# Nanobody swaps against a Microviridae nonstructural protein

The target is a nonstructural protein from unclassified Microviridae, possibly a single domain of it: MKLYAIKDKAMGFNSPFGANNNYHAQRMTADSMRDEKSLLSTHPEDYDLYELGEYDTDTGTIKPEVKFMNNLSDFKA

The starting nanobody, numbered sequentially along the chain: QVQLQQSGGGLVQAGGSLRLSCAASGRISDIKMVGWFRQAPGKEREFVGGIALDLGALTYADSVRGRFTISRDDAKATVYLQMNSLKPEDTAVYYCATADIYDDVEDEELYSIWGQGTQVTVSS

This is the structural model for those sequences.
């Protein structure tokens, strides 16, 4: 299972979430931006999506690999 | 029913730039993902970068992130790979490919239609 998080450029990383792959994480992120009241919608330039690594569900270990993916302003509403 | 025509490429000095084009024709409404792959001599084909067209979101291999940029021109049904800060290690045949589903853009097995390939050679 892959782990992801949205980073607030001013405040740091939000709580991680799981997704099957990068496309699924990007789609979940874009879907959450459809909430017109969220800061993700009104100030997307302040947020980045990151891959954090892989969580092994058999051993409970995390293999960290922090990688930038997208600034949220790259997503189409 | 989808046909891909690649163009661009050639010989460039290290540090230089090239832009590759991948023009689609036919049933272009079937195209969901576009991926760029490359194969160096004696190596397995590897993912370079790709786009899921519904989101416009981009994914890049770590080896090219920050140097390569994917863009598109919907009016021309064309996707581009802008390659900057080229290194000798980037020497390969580059392929564009399309998939008719949305899933992991990095998964080569999802791509059913492939361009003819374009040689890129980076000399030191």

All structures and binding effects described here are computed, not measured.

## CDR2 and CDR3 around target Tyr23

Step 1, T59R, is predicted to be binding-neutral. The nanobody's Thr59, in CDR2, only grazes target Gln26, while the longer arginine reaches target Met69. The added contact brings no evident benefit, so the starting design remains the incumbent, the best design so far.

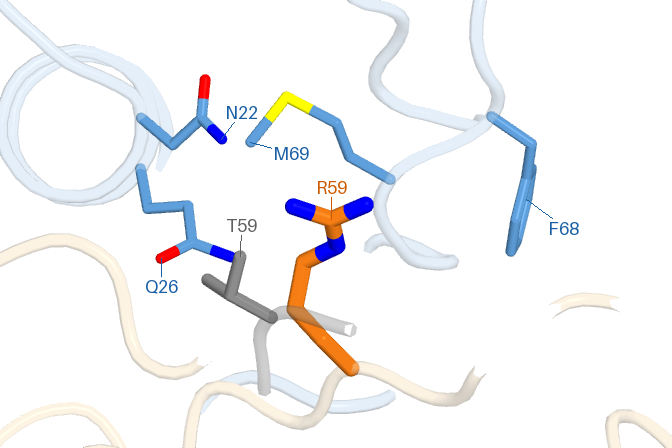
T59R near target Asn22, Gln26, Phe68 and Met69, with the old side chain gray, the new one orange and target residues blue. Here and below, any dashes link polar atoms that lie close in one sampled model; the text counts only contacts that most of the models share.

In step 2, predicted affinity after L55V and D104A stands below the incumbent's. Leu55 in CDR2 lies against target Tyr23, Gln26 and Arg27, and Asp104 in CDR3 just brushes target Asn21. The variant has no reliable pose. Valine may be too short for that helical surface, but the lost carboxylate could also be responsible.

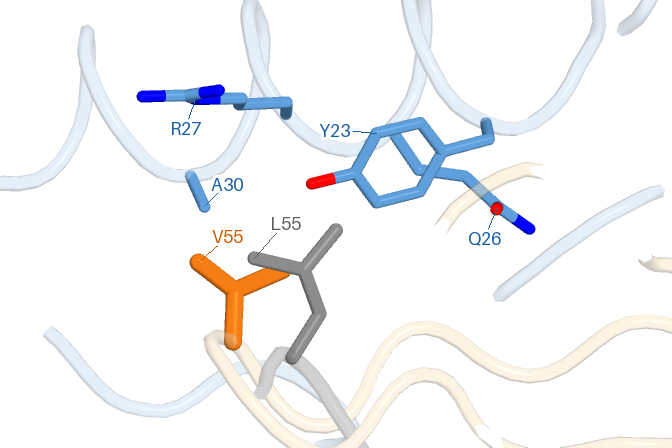
L55V beside target Tyr23, Gln26, Arg27 and Ala30.

After Y102W and D103S in step 3, both in CDR3, the modelled affinity is about the same. Tryptophan rests on target Tyr23 as tyrosine did. Serine gives up the hydrogen bond from Asp103 to target Asn21, while the nanobody's Asp104 gains one to the target's Asn22 backbone, perhaps in compensation.

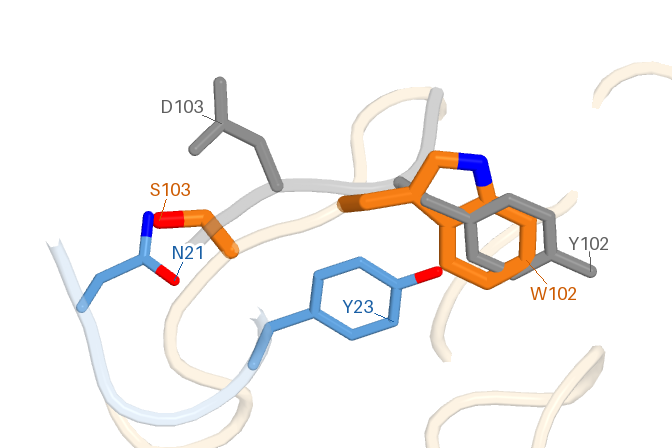
Y102W and D103S with target Asn21 and Tyr23.

Step 4, D54R with A57I in CDR2, is roughly neutral for predicted binding. Arginine loses the hydrogen bond and packing that Asp54 had with target Tyr23, and brings positive charge close to target Arg27. Isoleucine keeps alanine's contacts with target Gln26 and Phe75. The nanobody's Asp104 gains a salt bridge to target Lys2, so gains and losses may cancel.

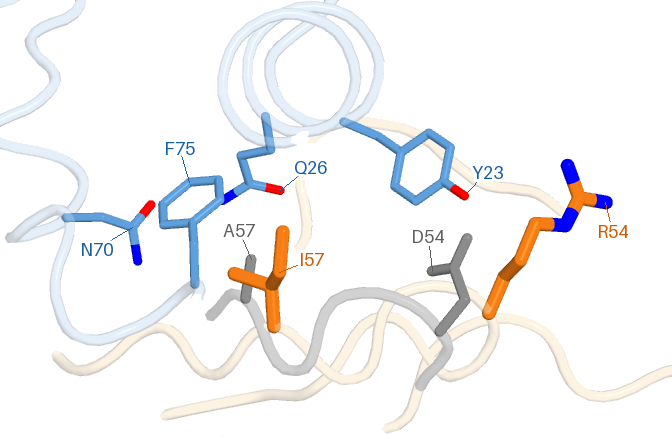
D54R and A57I among target Tyr23, Gln26, Asn70 and Phe75.

In step 5, computed affinity after A52F and Y102Q is about level with the incumbent's. Phenylalanine in CDR2 extends alanine's contact from target Tyr23 to Gln26. Glutamine still lies against Tyr23 and adds a hydrogen bond to it, suggesting that position 102 does not need an aromatic ring.

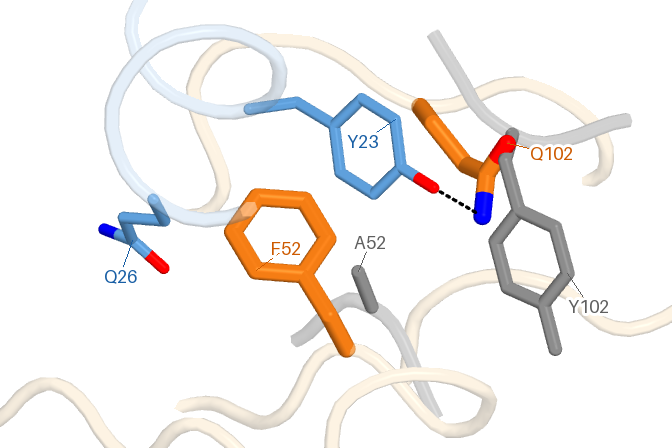
A52F and Y102Q next to target Tyr23 and Gln26.

## The loops and their flanks

After L58A and D103R in step 6, the expected affinity is essentially unchanged. Leu58 in CDR2 only skims target Gln26, Met69 and Asn70, whereas alanine there makes a backbone hydrogen bond to Asn70. Arginine at 103 forfeits the hydrogen bond to target Asn21, and the nanobody's Asp104 again engages target Lys2 and Asn22.

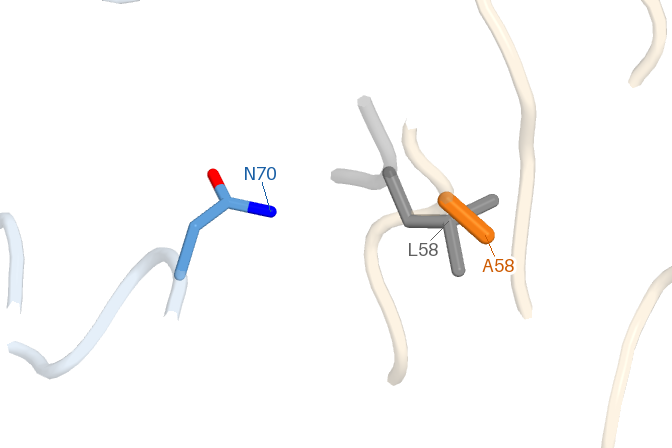
L58A beside target Asn70.

Step 7, S112T, is binding-neutral in the prediction. Neither serine nor threonine at this CDR3 position keeps steady contact with the target, so the extra methyl has nothing there to meet.

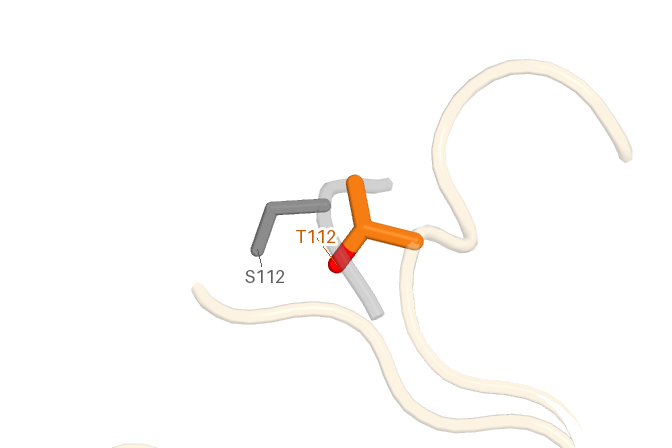
S112T, with no target residue near enough to draw.

In step 8, modelled affinity after L55D and G56T falls below the incumbent's, and no pose can be trusted. Aspartate replaces Leu55's hydrophobic contact with a charge that is costly to bury, even near target Arg27. Threonine adds a branched side chain where Gly56 just grazed target Asp74. Either could hurt.

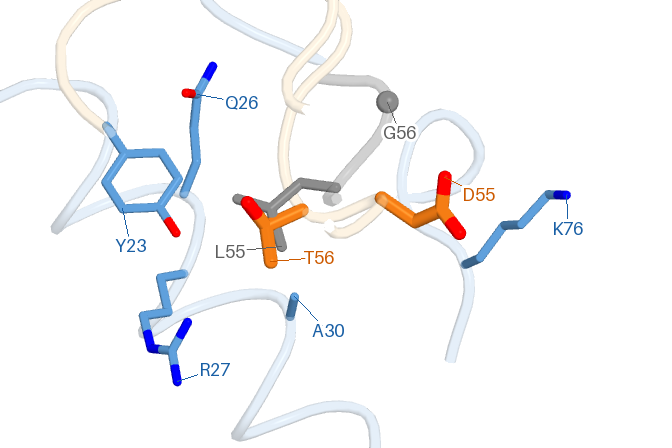
L55D and G56T near target Tyr23, Gln26, Arg27, Ala30 and Lys76.

After A57Q and D103V in step 9, the predicted affinity is lower, again without a dependable pose. Ala57 sits against target Gln26 and Phe75, where a long polar side chain may fit poorly. Valine cannot make Asp103's hydrogen bond to target Asn21, although steps 3 and 6 tolerated losing it.

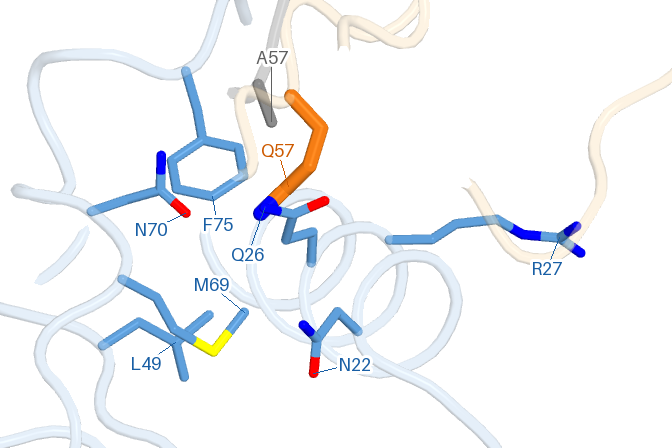
A57Q, laid onto the earlier design's pose, with target residues including Gln26, Asn70 and Phe75.

## CDR2 along the target's C-terminal stretch

Step 10, G56P with L58T, is a predicted gain for binding and becomes the incumbent. Proline meets target Phe75, where glycine only brushed Asp74, and may stiffen the loop. Threonine trades leucine's glancing contacts for a backbone hydrogen bond to target Asn70, and the nanobody's Ala57 now reaches target Asp74. Those last contacts also appeared in step 6 without a net gain, which hints at proline, but neither swap is tested alone.

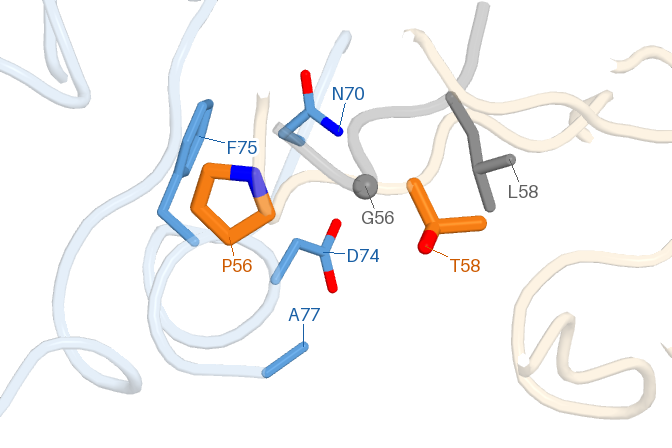
G56P and L58T with target Asn70, Asp74, Phe75 and Ala77.

In step 11, computed affinity after A57V stands above the incumbent's, and the swap is kept. Alanine at this point touches target Asp74 and Phe75, and valine also reaches Gln26. The nanobody's Thr59 gains a hydrogen bond to target Asn70, its framework Arg65 forms a salt bridge with Asp74, and its Pro56 shifts from Phe75 to Ala30. A compact hydrophobic side chain seems to seat the whole loop better. Isoleucine showed no net gain in step 4, but it came with D54R in a different loop sequence.

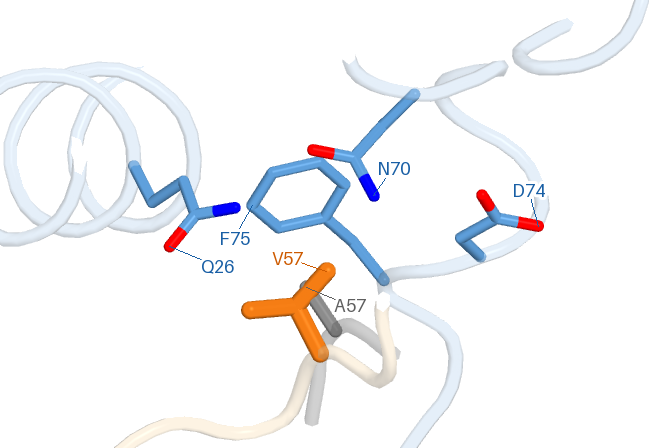
A57V among target Gln26, Asn70, Asp74 and Phe75.

After P56I in step 12, the expected affinity is lower. Proline rests against target Ala30, while isoleucine contacts Ala77 instead. Since both are nonpolar, proline's value plausibly lies in the loop shape its ring imposes.

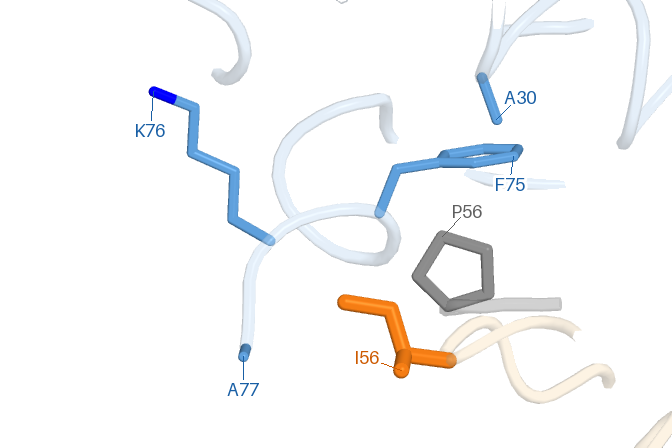
P56I near target Ala30, Phe75, Lys76 and Ala77.

## The target helix and its neighbours

Step 13, D54E with T59I, is a large predicted loss for binding, and the pose becomes uncertain. In the incumbent, Asp54 hydrogen-bonds to target Tyr23, and Thr59 to target Gln26 and Asn70. Glutamate may overshoot, and isoleucine has no hydroxyl to offer. Both positions accepted arginine earlier, so any such requirement may be specific to the reshaped loop.

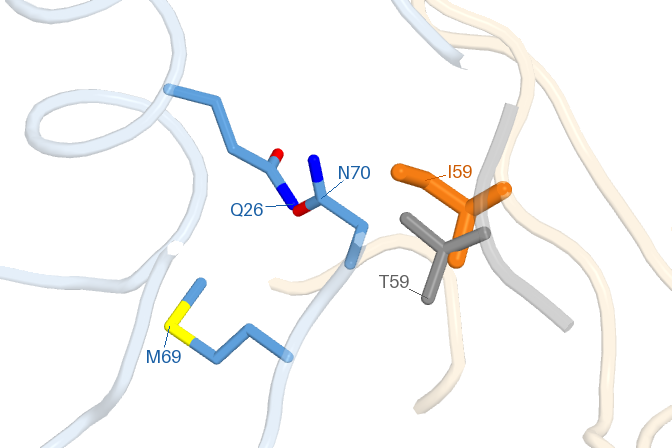
T59I beside target Gln26, Met69 and Asn70.

In step 14, modelled affinity after L55F and D104G stands far below the incumbent's. Phenylalanine keeps leucine's contacts and adds target Ala30, but the nanobody's Pro56 loses Ala30 and its Val57 loses target Asp74, as though the ring crowds the loop. Glycine gives up Asp104's salt bridge to target Lys2 and hydrogen bond to the Asn22 backbone. That is a likely cost, though the swaps cannot be separated.

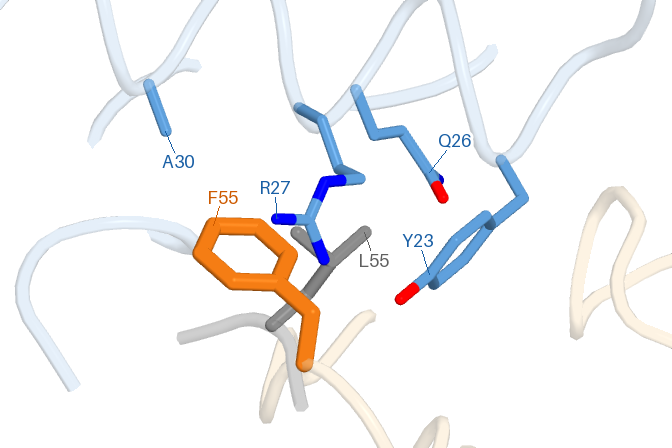
L55F against target Tyr23, Gln26, Arg27 and Ala30.

## CDR3 at target Asn21 to Tyr23

After Y102D and E106N in step 15, the predicted affinity is higher, and both swaps are carried forward. Aspartate lies against target Tyr23 as tyrosine did, while asparagine loses the hydrogen bond from CDR3's Glu106 to target Asn22. The contacts do not explain the gain.

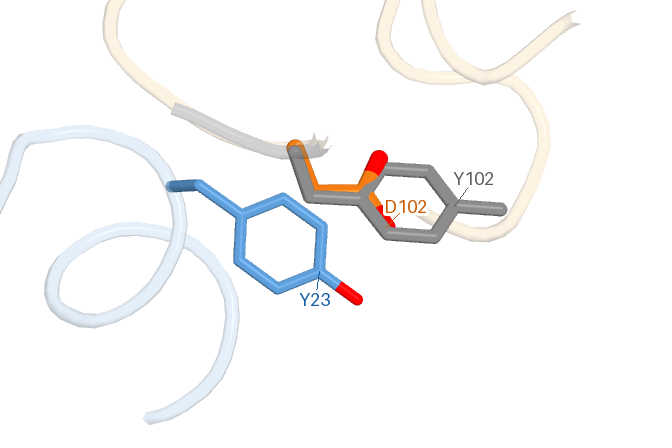
Y102D next to target Tyr23.

Step 16, D103G with S112T, is a computed loss for binding. Asp103 now leans on target Asn21, and glycine leaves only a faint touch there and at Tyr23. Position 112 stays clear of the target and its swap was neutral alone, so glycine is the likelier cause.

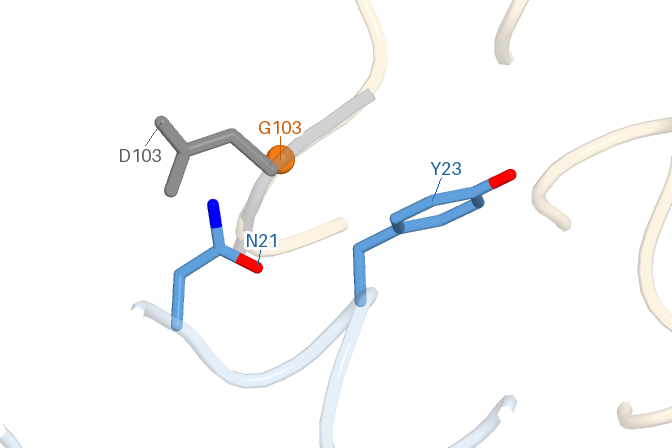
D103G with target Asn21 and Tyr23.

In step 17, expected affinity after I28T and D103G stands below the incumbent's. Position 28, in CDR1, has no lasting target contact with either side chain, and glycine again gives up the packing against target Asn21. The repeat suggests that position 103 needs a side chain, for contact or to restrain the loop.

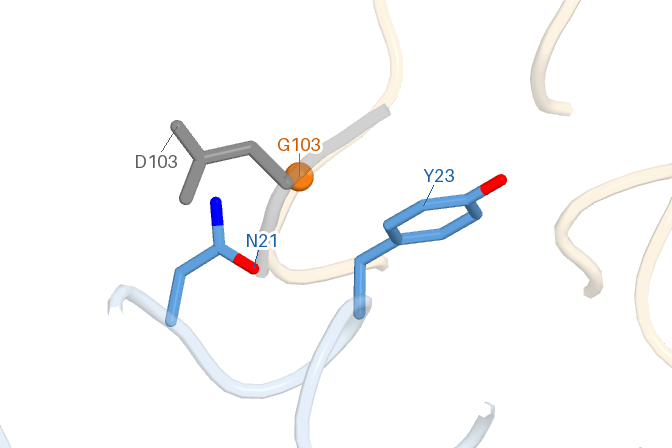
D103G near target Asn21 and Tyr23.

After A52V and D103K in step 18, the modelled affinity is higher, giving a new incumbent. Valine keeps alanine's contact with target Tyr23 using a larger nonpolar surface. Lysine lies along target Asn21 as aspartate did, and adds a backbone-to-backbone hydrogen bond with Tyr23. It may also ease repulsion within this acidic loop. The nanobody's Pro56 loses its contacts with target Ala30 and Lys76, and neither swap can take the credit alone.

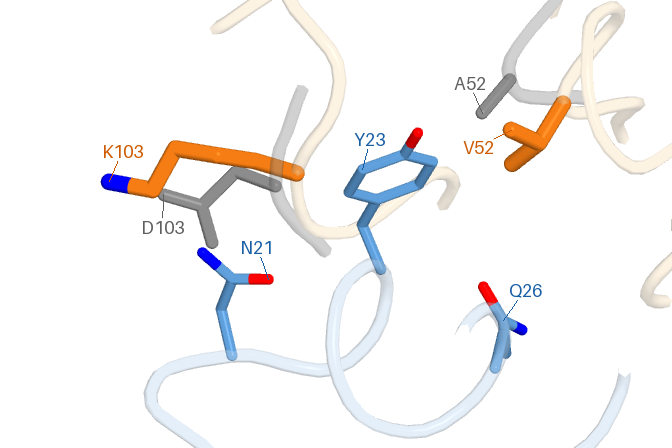
A52V and D103K with target Asn21, Tyr23 and Gln26.

## What this target wants

The best design carries A52V, G56P, A57V, L58T, Y102D, D103K and E106N. It is predicted to bind far better than the start, with a confidently modelled interface.

Its sequence: QVQLQQSGGGLVQAGGSLRLSCAASGRISDIKMVGWFRQAPGKEREFVGGIVLDLPVTTYADSVRGRFTISRDDAKATVYLQMNSLKPEDTAVYYCATADIDKDVNDEELYSIWGQGTQVTVSS

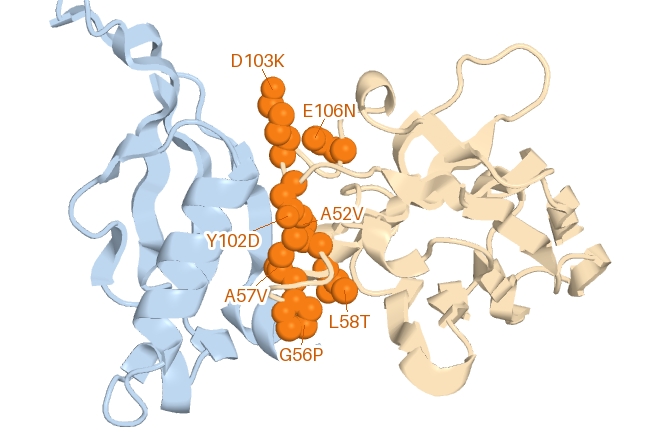
The final complex, with the target pale blue, the nanobody pale orange and side chains that differ from the start as orange spheres.

The predictions favor a binder that surrounds target Tyr23 from both CDR2 and CDR3. In CDR2, that means a nonpolar side chain such as valine at 52, a hydrogen-bonding aspartate at 54, and leucine at 55 across target Tyr23, Gln26 and Arg27. Proline at 56 appears to shape the loop, and valine at 57, the only isolated gain, fits against target Gln26, Asp74 and Phe75. The backbone of Thr58 bonds to target Asn70 and Asp74, Thr59 also bonds to Asn70, and framework Arg65 rests on target Phe68.

In CDR3, the predictions favor aspartate at 104 for target Lys2 and the Asn22 backbone, and a side chain such as lysine at 103 along target Asn21. Position 102 touches target Tyr23 with aromatic, polar or acidic residues alike.

They disfavor isoleucine at 56 and glycine at 103. On the weaker evidence of paired swaps, they also argue against replacing Leu55, shortening Asp104, putting glutamine at 57 alongside valine at 103, or changing Asp54 and Thr59 together in the reshaped loop.